Engineer: The target is a YolD-like protein from Bacillaceae: MIRNEILKKTVLEEQVYKQIGIAVMESLNYTLPVRITYWKADKLVNNIGIVSKVDRQMKYLILDLLSGDIKIELDCVVAVERYNHD

The starting binder is a nanobody: QVQLVESGGALVQPGGSLRLSCAASGFTVNDYSMRWYRQAPGKEREWVATIWRGGGRTAYEDSVKGRFTISRDDARNTVYLQMNSLKPEDTAVYYCAKGEGGRDSGDDEESWGQGTQVTVSS

Structure prediction before any mutation:
Amino acid sequence: MIRNEILKKTVLEEQVYKQIGIAVMESLNYTLPVRITYWKADKLVNNIGIVSKVDRQMKYLILDLLSGDIKIELDCVVAVERYNHD
Amino acid sequence: QVQLVESGGALVQPGGSLRLSCAASGFTVNDYSMRWYRQAPGKEREWVATIWRGGGRTAYEDSVKGRFTISRDDARNTVYLQMNSLKPEDTAVYYCAKGEGGRDSGDDEESWGQGTQVTVSS
């Protein structure tokens, strides 16, 4: 059944959520590039950039891309990873 | 209020150089990502270069990489685009843009200047 998988998923989501918050704030505070994976409508997409704003009240972040900025709803973020490109 | 004024555009021969300036007021350029775009007649505006907030990280569109350099001067609150080895295909109106990344989100997400014309012809 689903009960054990739901509990396991919930624990993983909490740990992922904590790691997401750390990576977002490191990008914001230290101007570090990150790859953010998130839901856009019904598609999972990702972008690479530097976080320039986090609005916890309105629950979004701004990611500065190469050619423009995008707004990402925090509830839609699935993963945030440091991007270490040469 | 936020204002961006581009200058430095001119008529030059192929192989020439120009430095564009973008004087900013109403905000501190180092707190935002700043970008140059260009628009040739009858074409859509295209991204040229970015300098990210707080540091010296920069990026360039492939066709200008190695020829153009974006920089900024925090004391003058000004962004520059040094353009070398200019080609006829670089002919365009060049626009400076402030990234959105700081303050209040409103209906206006980016701020643009009026542009400066660069013409490269023999």

How does it sit on the target?

Analyst: All the structures and binding outcomes here are computed, and none is measured. Numbering runs sequentially along each chain, not by an antibody scheme.

The nanobody gathers around the target's L65 to G68 loop. R35 in CDR1 hydrogen-bonds to that loop's backbone and forms a salt bridge with target D69. Framework residues Y37 and W47, with T50 in CDR2, also bond to the loop's backbone. Nearby, binder S33 meets target D64, binder W52 lies against target I50 and L66, and CDR3's E100 rests on target D69. CDR2's R53 and R57 reach toward target L28, T31 and P33.

Engineer: What does S33Y/W52D do?

Analyst: It is predicted to weaken binding. In the parent sequence, meaning the best design so far, both binder residues hydrogen-bond to target D64, and the tryptophan covers target I50 and L66. The candidate has no reliable pose. An aspartate near that acidic D64 may be repelled, or the tyrosine may crowd the site.

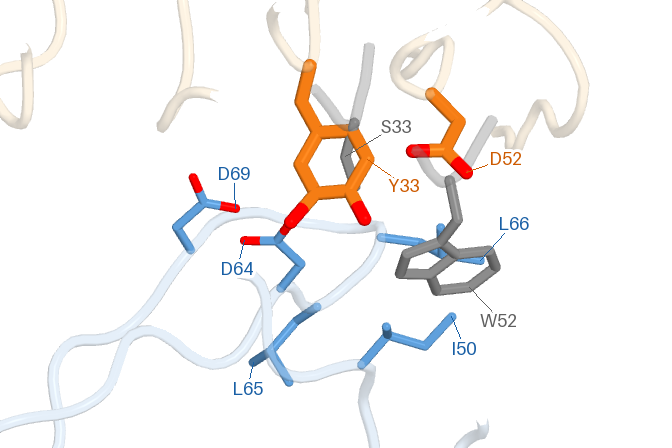
S33Y/W52D near target I50, D64, L66 and D69, with old side chains gray, new ones orange and target residues blue. Throughout, dashed lines are the polar contacts of just the one model drawn; the discussion ignores those that don't recur across predictions.

Engineer: And R35K/G102S?

Analyst: That candidate ranks worse. Binder R35 bonds to the backbone of target L65, L66 and G68, while CDR3's G102 only grazes target S52 and K53. Lysine keeps the charge but lacks arginine's broad, flat array of hydrogen-bond donors. That may be the cost, though the new pose is too uncertain to tell.

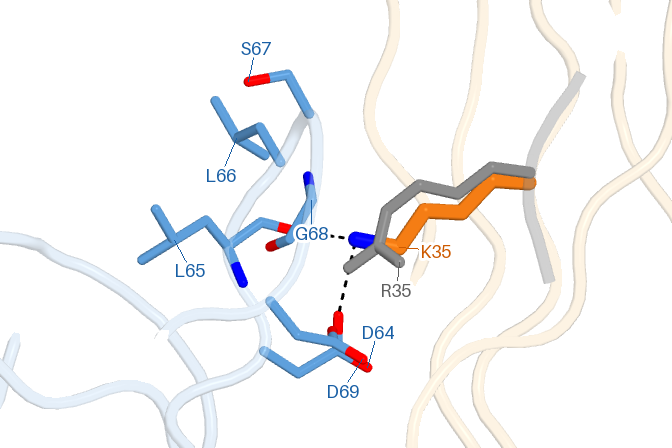
R35K beside target residues D64 through D69.

Engineer: How does W52G/E100I fare?

Analyst: It ranks better and becomes the parent sequence. Binder I100 keeps the backbone hydrogen bond to target D69, adds one to target S52, and leans on target I62. Replacing an acid beside another acid with a hydrophobic group plausibly helps, although neither mutation is tested alone. Glycine gives up the tryptophan's contacts, and binder Y37 loses its bond to target S67. Meanwhile binder R35 gains a salt bridge to target D64, and binder A59 meets target L66.

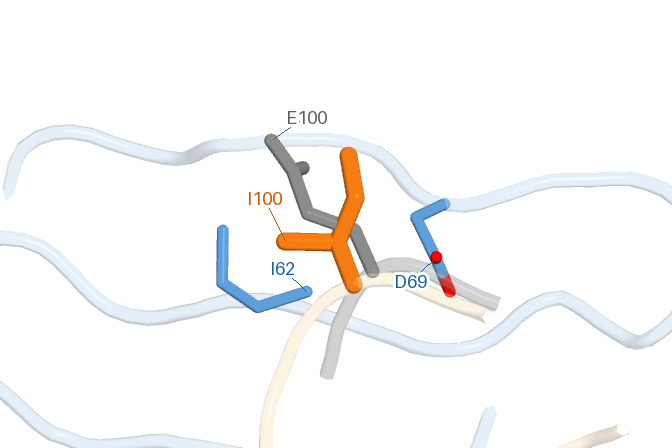
E100I with target I62 and D69.

Engineer: What about G52Y/D108I?

Analyst: This pair is predicted to strengthen binding and is carried forward. Where glycine made no lasting contact, binder Y52 lies against target I50, D64 and L65. In CDR3, I108 trades the aspartate's hydrogen bond to target Y60 for packing against target K53, Y60 and I62. Both mutations cover nonpolar surface, which may outweigh the loss of backbone bonds to target S52 and the salt bridge to target D64. Binder Y37 also regains its bond.

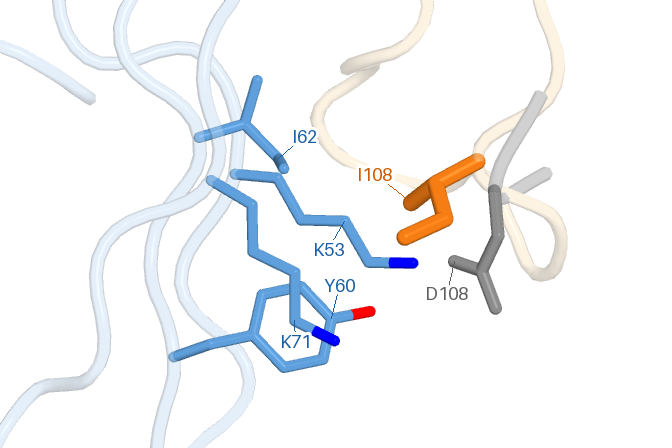
D108I with target K53, Y60, I62 and K71.

Engineer: What happens with R35L/R103S?

Analyst: It ranks far worse. Leucine cannot supply binder R35's hydrogen bonds or salt bridge. The other arginine, R103 in CDR3, touches target L28, hydrogen-bonds to target N29 and pairs backbone to backbone with target S52. Serine has much less reach. No dependable pose emerges, and either loss could be responsible.

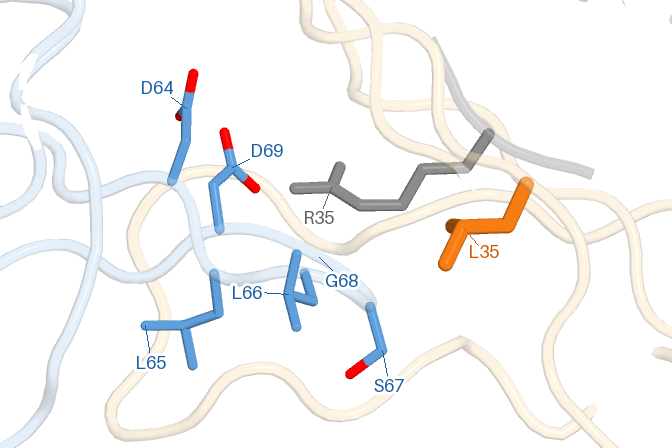
R35L next to target residues D64 through D69.

Engineer: And Y52F/I108G?

Analyst: Binding is predicted to weaken. Binder F52 keeps the tyrosine's contacts and adds target L66, but G108 lets go of target K53, Y60 and I62, making it the likelier cause. Elsewhere in CDR3, R103 loses its hydrogen bonds and E110 comes close to the like-charged target D69.

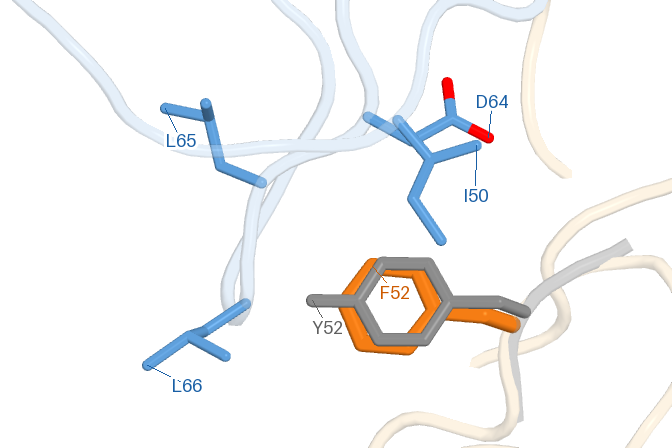
Y52F with target I50, D64, L65 and L66.

Engineer: Where does R57T/G101T land?

Analyst: It ranks far worse than the parent sequence. Binder R57 rests against target P33, and CDR3's G101 skims target S52, K53, I62 and D69. A branched threonine may not fit where glycine sits so near the surface, but without a trustworthy pose that cannot be separated from losing the arginine.

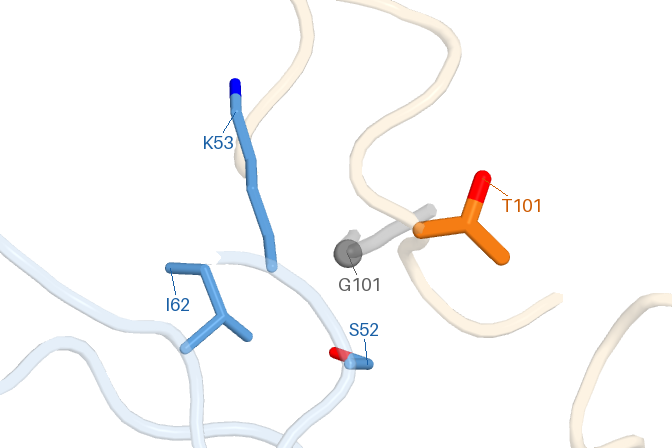
G101T near target S52, K53 and I62.

Engineer: What does Y52F/D104Y give?

Analyst: This candidate ranks better and takes over as the parent sequence. Binder F52 again adds target L66 to the tyrosine's contacts, and binder I108 now also reaches target K71. CDR3 position 104 makes no steady contact as either aspartate or tyrosine, so the contacts don't explain any part it plays. Since Y52F appears here too, the earlier setback points more strongly to I108G.

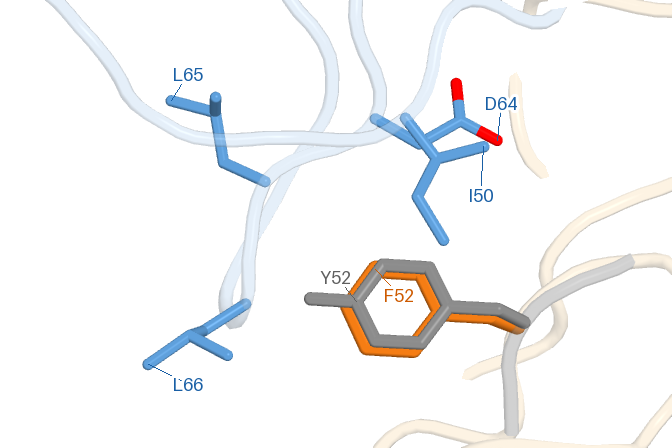
Y52F among target I50, D64, L65 and L66.

Engineer: How about F52I/R103N?

Analyst: It is predicted to weaken binding greatly. The binder loses the aromatic ring that spans target I50, D64, L65 and L66, along with the long side chain at target L28 and N29. The smaller replacements may fall short of those partners, though their placement is uncertain.

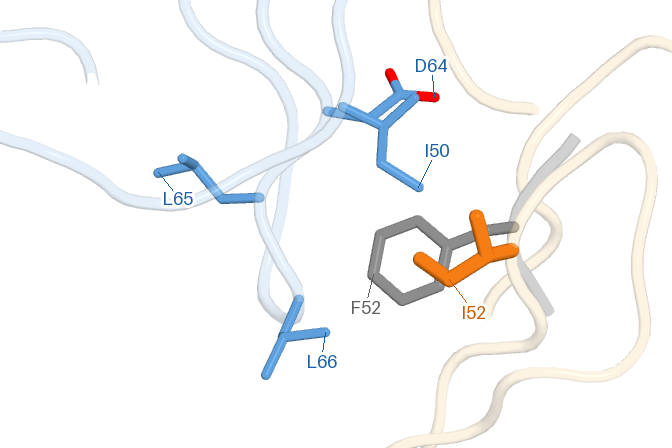
F52I with target I50, D64, L65 and L66.

Engineer: And R35I/I108M?

Analyst: That ranks far worse, with no reliable pose. Isoleucine has no side-chain donors for the target's loop backbone and no charge for target D69, so losing binder R35 is a likely cause. Methionine might also fit the patch around target Y60 and I62 less well than binder I108 does.

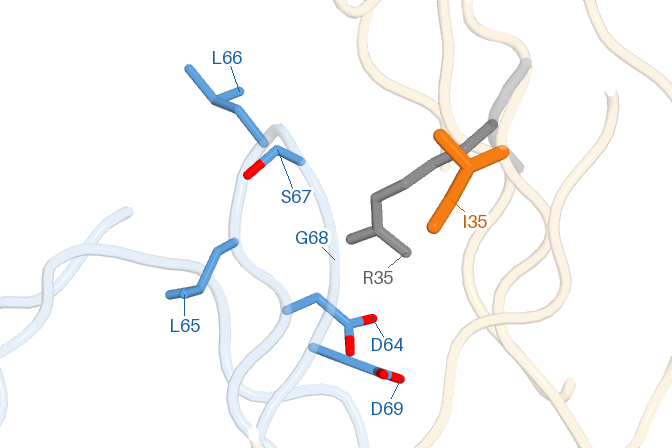
R35I beside target residues D64 through D69.

Engineer: What comes of R35T/R57L?

Analyst: Predicted binding weakens sharply, and the binder cannot be placed with confidence. Threonine is polar but probably too short to replace binder R35's network on the loop. Leucine at binder position 57 could in principle touch target P33, but its side chain cannot hydrogen-bond to the backbone of target T31, a partner of that arginine.

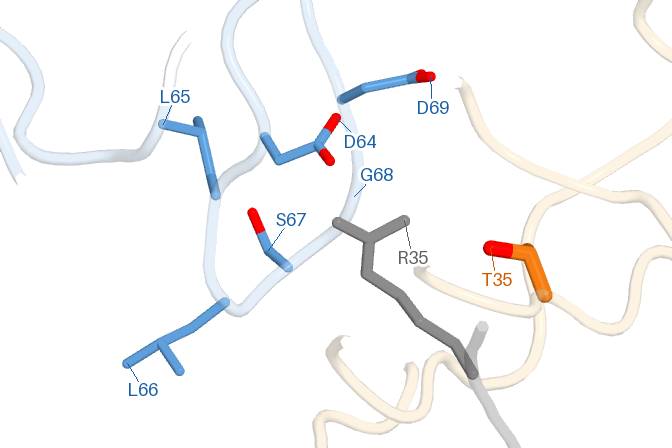
R35T with target residues D64 through D69.

Engineer: What about S105W/I108F?

Analyst: The candidate ranks far worse. In the parent sequence, the backbone of binder S105 bonds to target K53, and binder I108 nestles among target K53, Y60, I62 and K71. Neither aromatic replacement holds a contact, and binder R103 loses its partners too. The extra bulk seems to dislodge this stretch of CDR3.

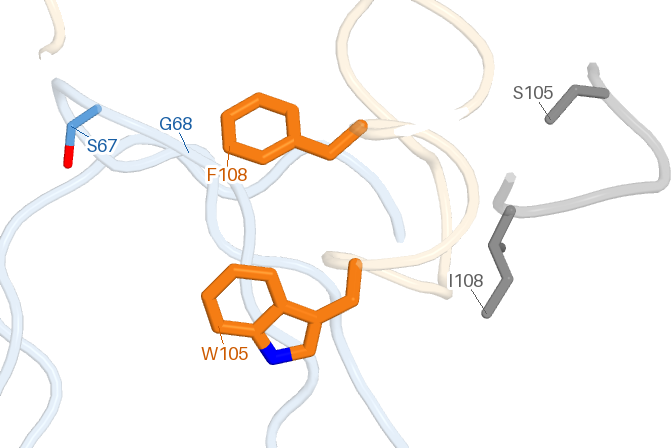
S105W/I108F with target S67 and G68, the old binder overlaid on the new pose.

Engineer: And A59T/R103K?

Analyst: It is predicted to weaken binding by a wide margin. T59 in CDR2 touches target L66 as alanine does, and binder K103 keeps the arginine's contacts with target L28, N29 and S52. Only the contact between binder I108 and target K71 disappears, so the contacts don't account for a drop this large.

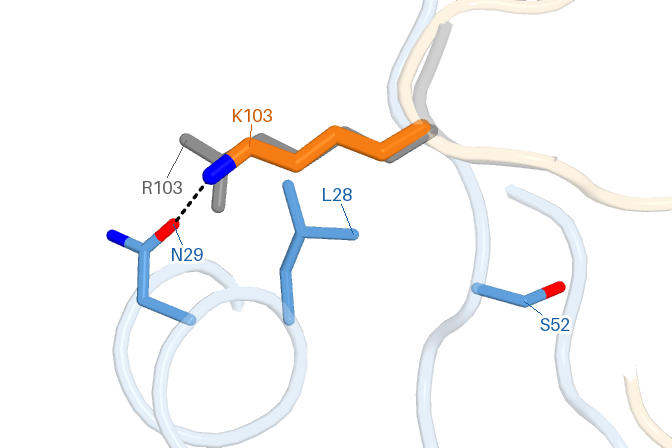
R103K with target L28, N29 and S52.

Engineer: How does R53N/D107Q compare?

Analyst: It ranks worse. Binder R53 hydrogen-bonds to the backbone of target S27, L28 and V51 and lies along target L28, T31 and S52. Asparagine exchanges all that for a bond to target D64, probably a poor trade. CDR3 position 107 merely goes from brushing target K53 to no stable contact.

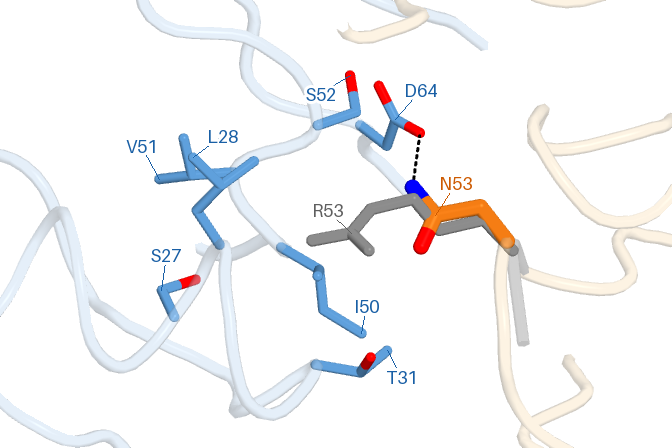
R53N with target S27, L28, T31, V51, S52 and D64.

Engineer: What does R53P/R57Y do?

Analyst: This pair ranks far worse. Binder P53 makes a backbone bond to target T31 but loses the arginine's network. Binder Y57 stays on target P33 and adds target I50, while giving up its bond to target T31. Binder R103 also leaves target L28 and N29, and binder I108 leaves target K71. The new packing apparently cannot repay those losses.

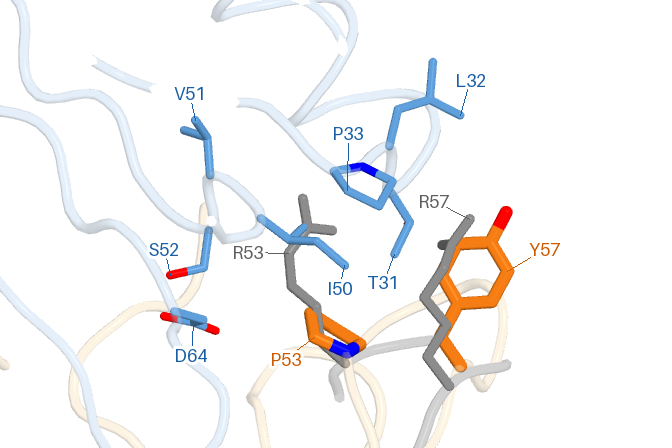
R53P/R57Y near target T31, P33, I50, V51 and S52.

Engineer: And S33T/F52N?

Analyst: Much weaker binding is predicted, with no dependable pose. Binder S33 bonds to target D64, and binder F52 covers the mostly nonpolar surface beside it. Polar asparagine probably suits target I50, L65 and L66 poorly, and threonine's added methyl may disturb the serine's fit.

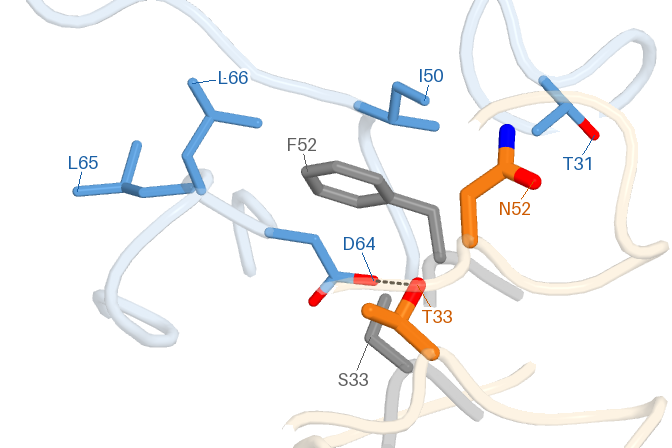
S33T/F52N with target I50, D64, L65 and L66.

Engineer: What happens with R53Q/R103D?

Analyst: It ranks far worse. Both binder arginines lie against target L28 and make hydrogen bonds around that helix. Glutamine offers fewer donors, while aspartate is short and reverses the charge. Together they may release this side of the interface, though no pose is firm enough to show it.

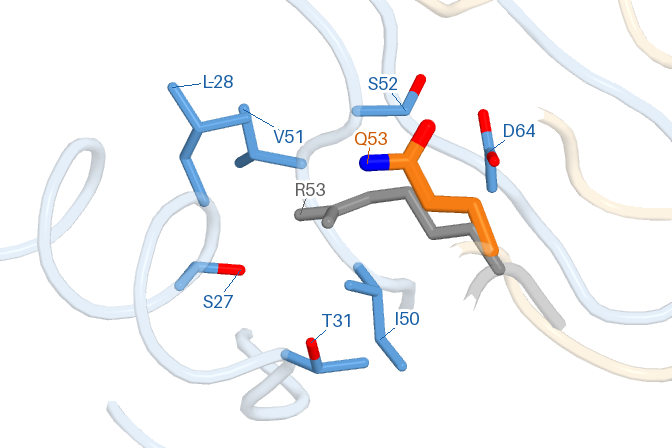
R53Q near target S27, L28, T31, V51 and S52.

Engineer: Which design is best overall?

Analyst: The one carrying W52F/E100I/D104Y/D108I relative to the start: QVQLVESGGALVQPGGSLRLSCAASGFTVNDYSMRWYRQAPGKEREWVATIFRGGGRTAYEDSVKGRFTISRDDARNTVYLQMNSLKPEDTAVYYCAKGIGGRYSGDIEESWGQGTQVTVSS

It ranks far better than the starting design, and its interface is predicted with moderate confidence.

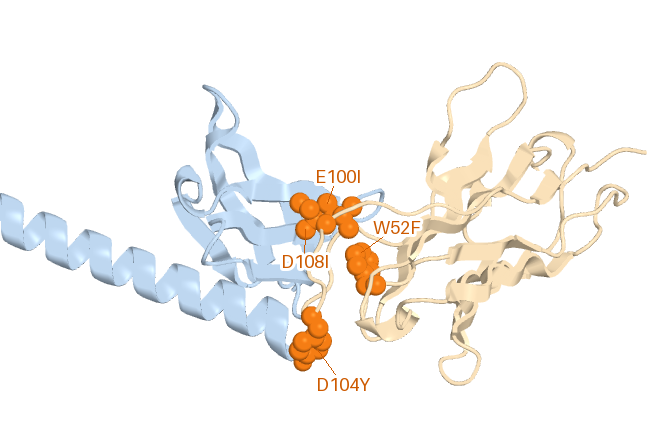
The whole final complex, with the target pale blue, the binder pale orange and side chains that differ from the start as orange spheres.

Engineer: So what does this target want from a binder?

Analyst: The predictions favor hydrogen bonds to the target's exposed backbone, with hydrophobic packing alongside. Because the mutations come in pairs, each position's preference is an inference. Arginine at binder position 35 anchors the target's L65 to G68 loop and D69, supported by binder S33, Y37, W47 and T50. Arginines at binder positions 53, 57 and 103 hold the region from target S27 to P33. Every candidate replacing any of these arginines ranks worse, even with lysine.

For packing, the predictions favor isoleucine over an acid at binder positions 100 and 108, around target I62. Phenylalanine or tyrosine suits binder position 52, over target I50 and L65, although glycine there is tolerated alongside E100I. Binder Y104 is retained without a clear role. The changes to avoid in the binder appear to be aspartate, asparagine or isoleucine at 52, glycine at 108, and added bulk at 33, 101, 105 or 108.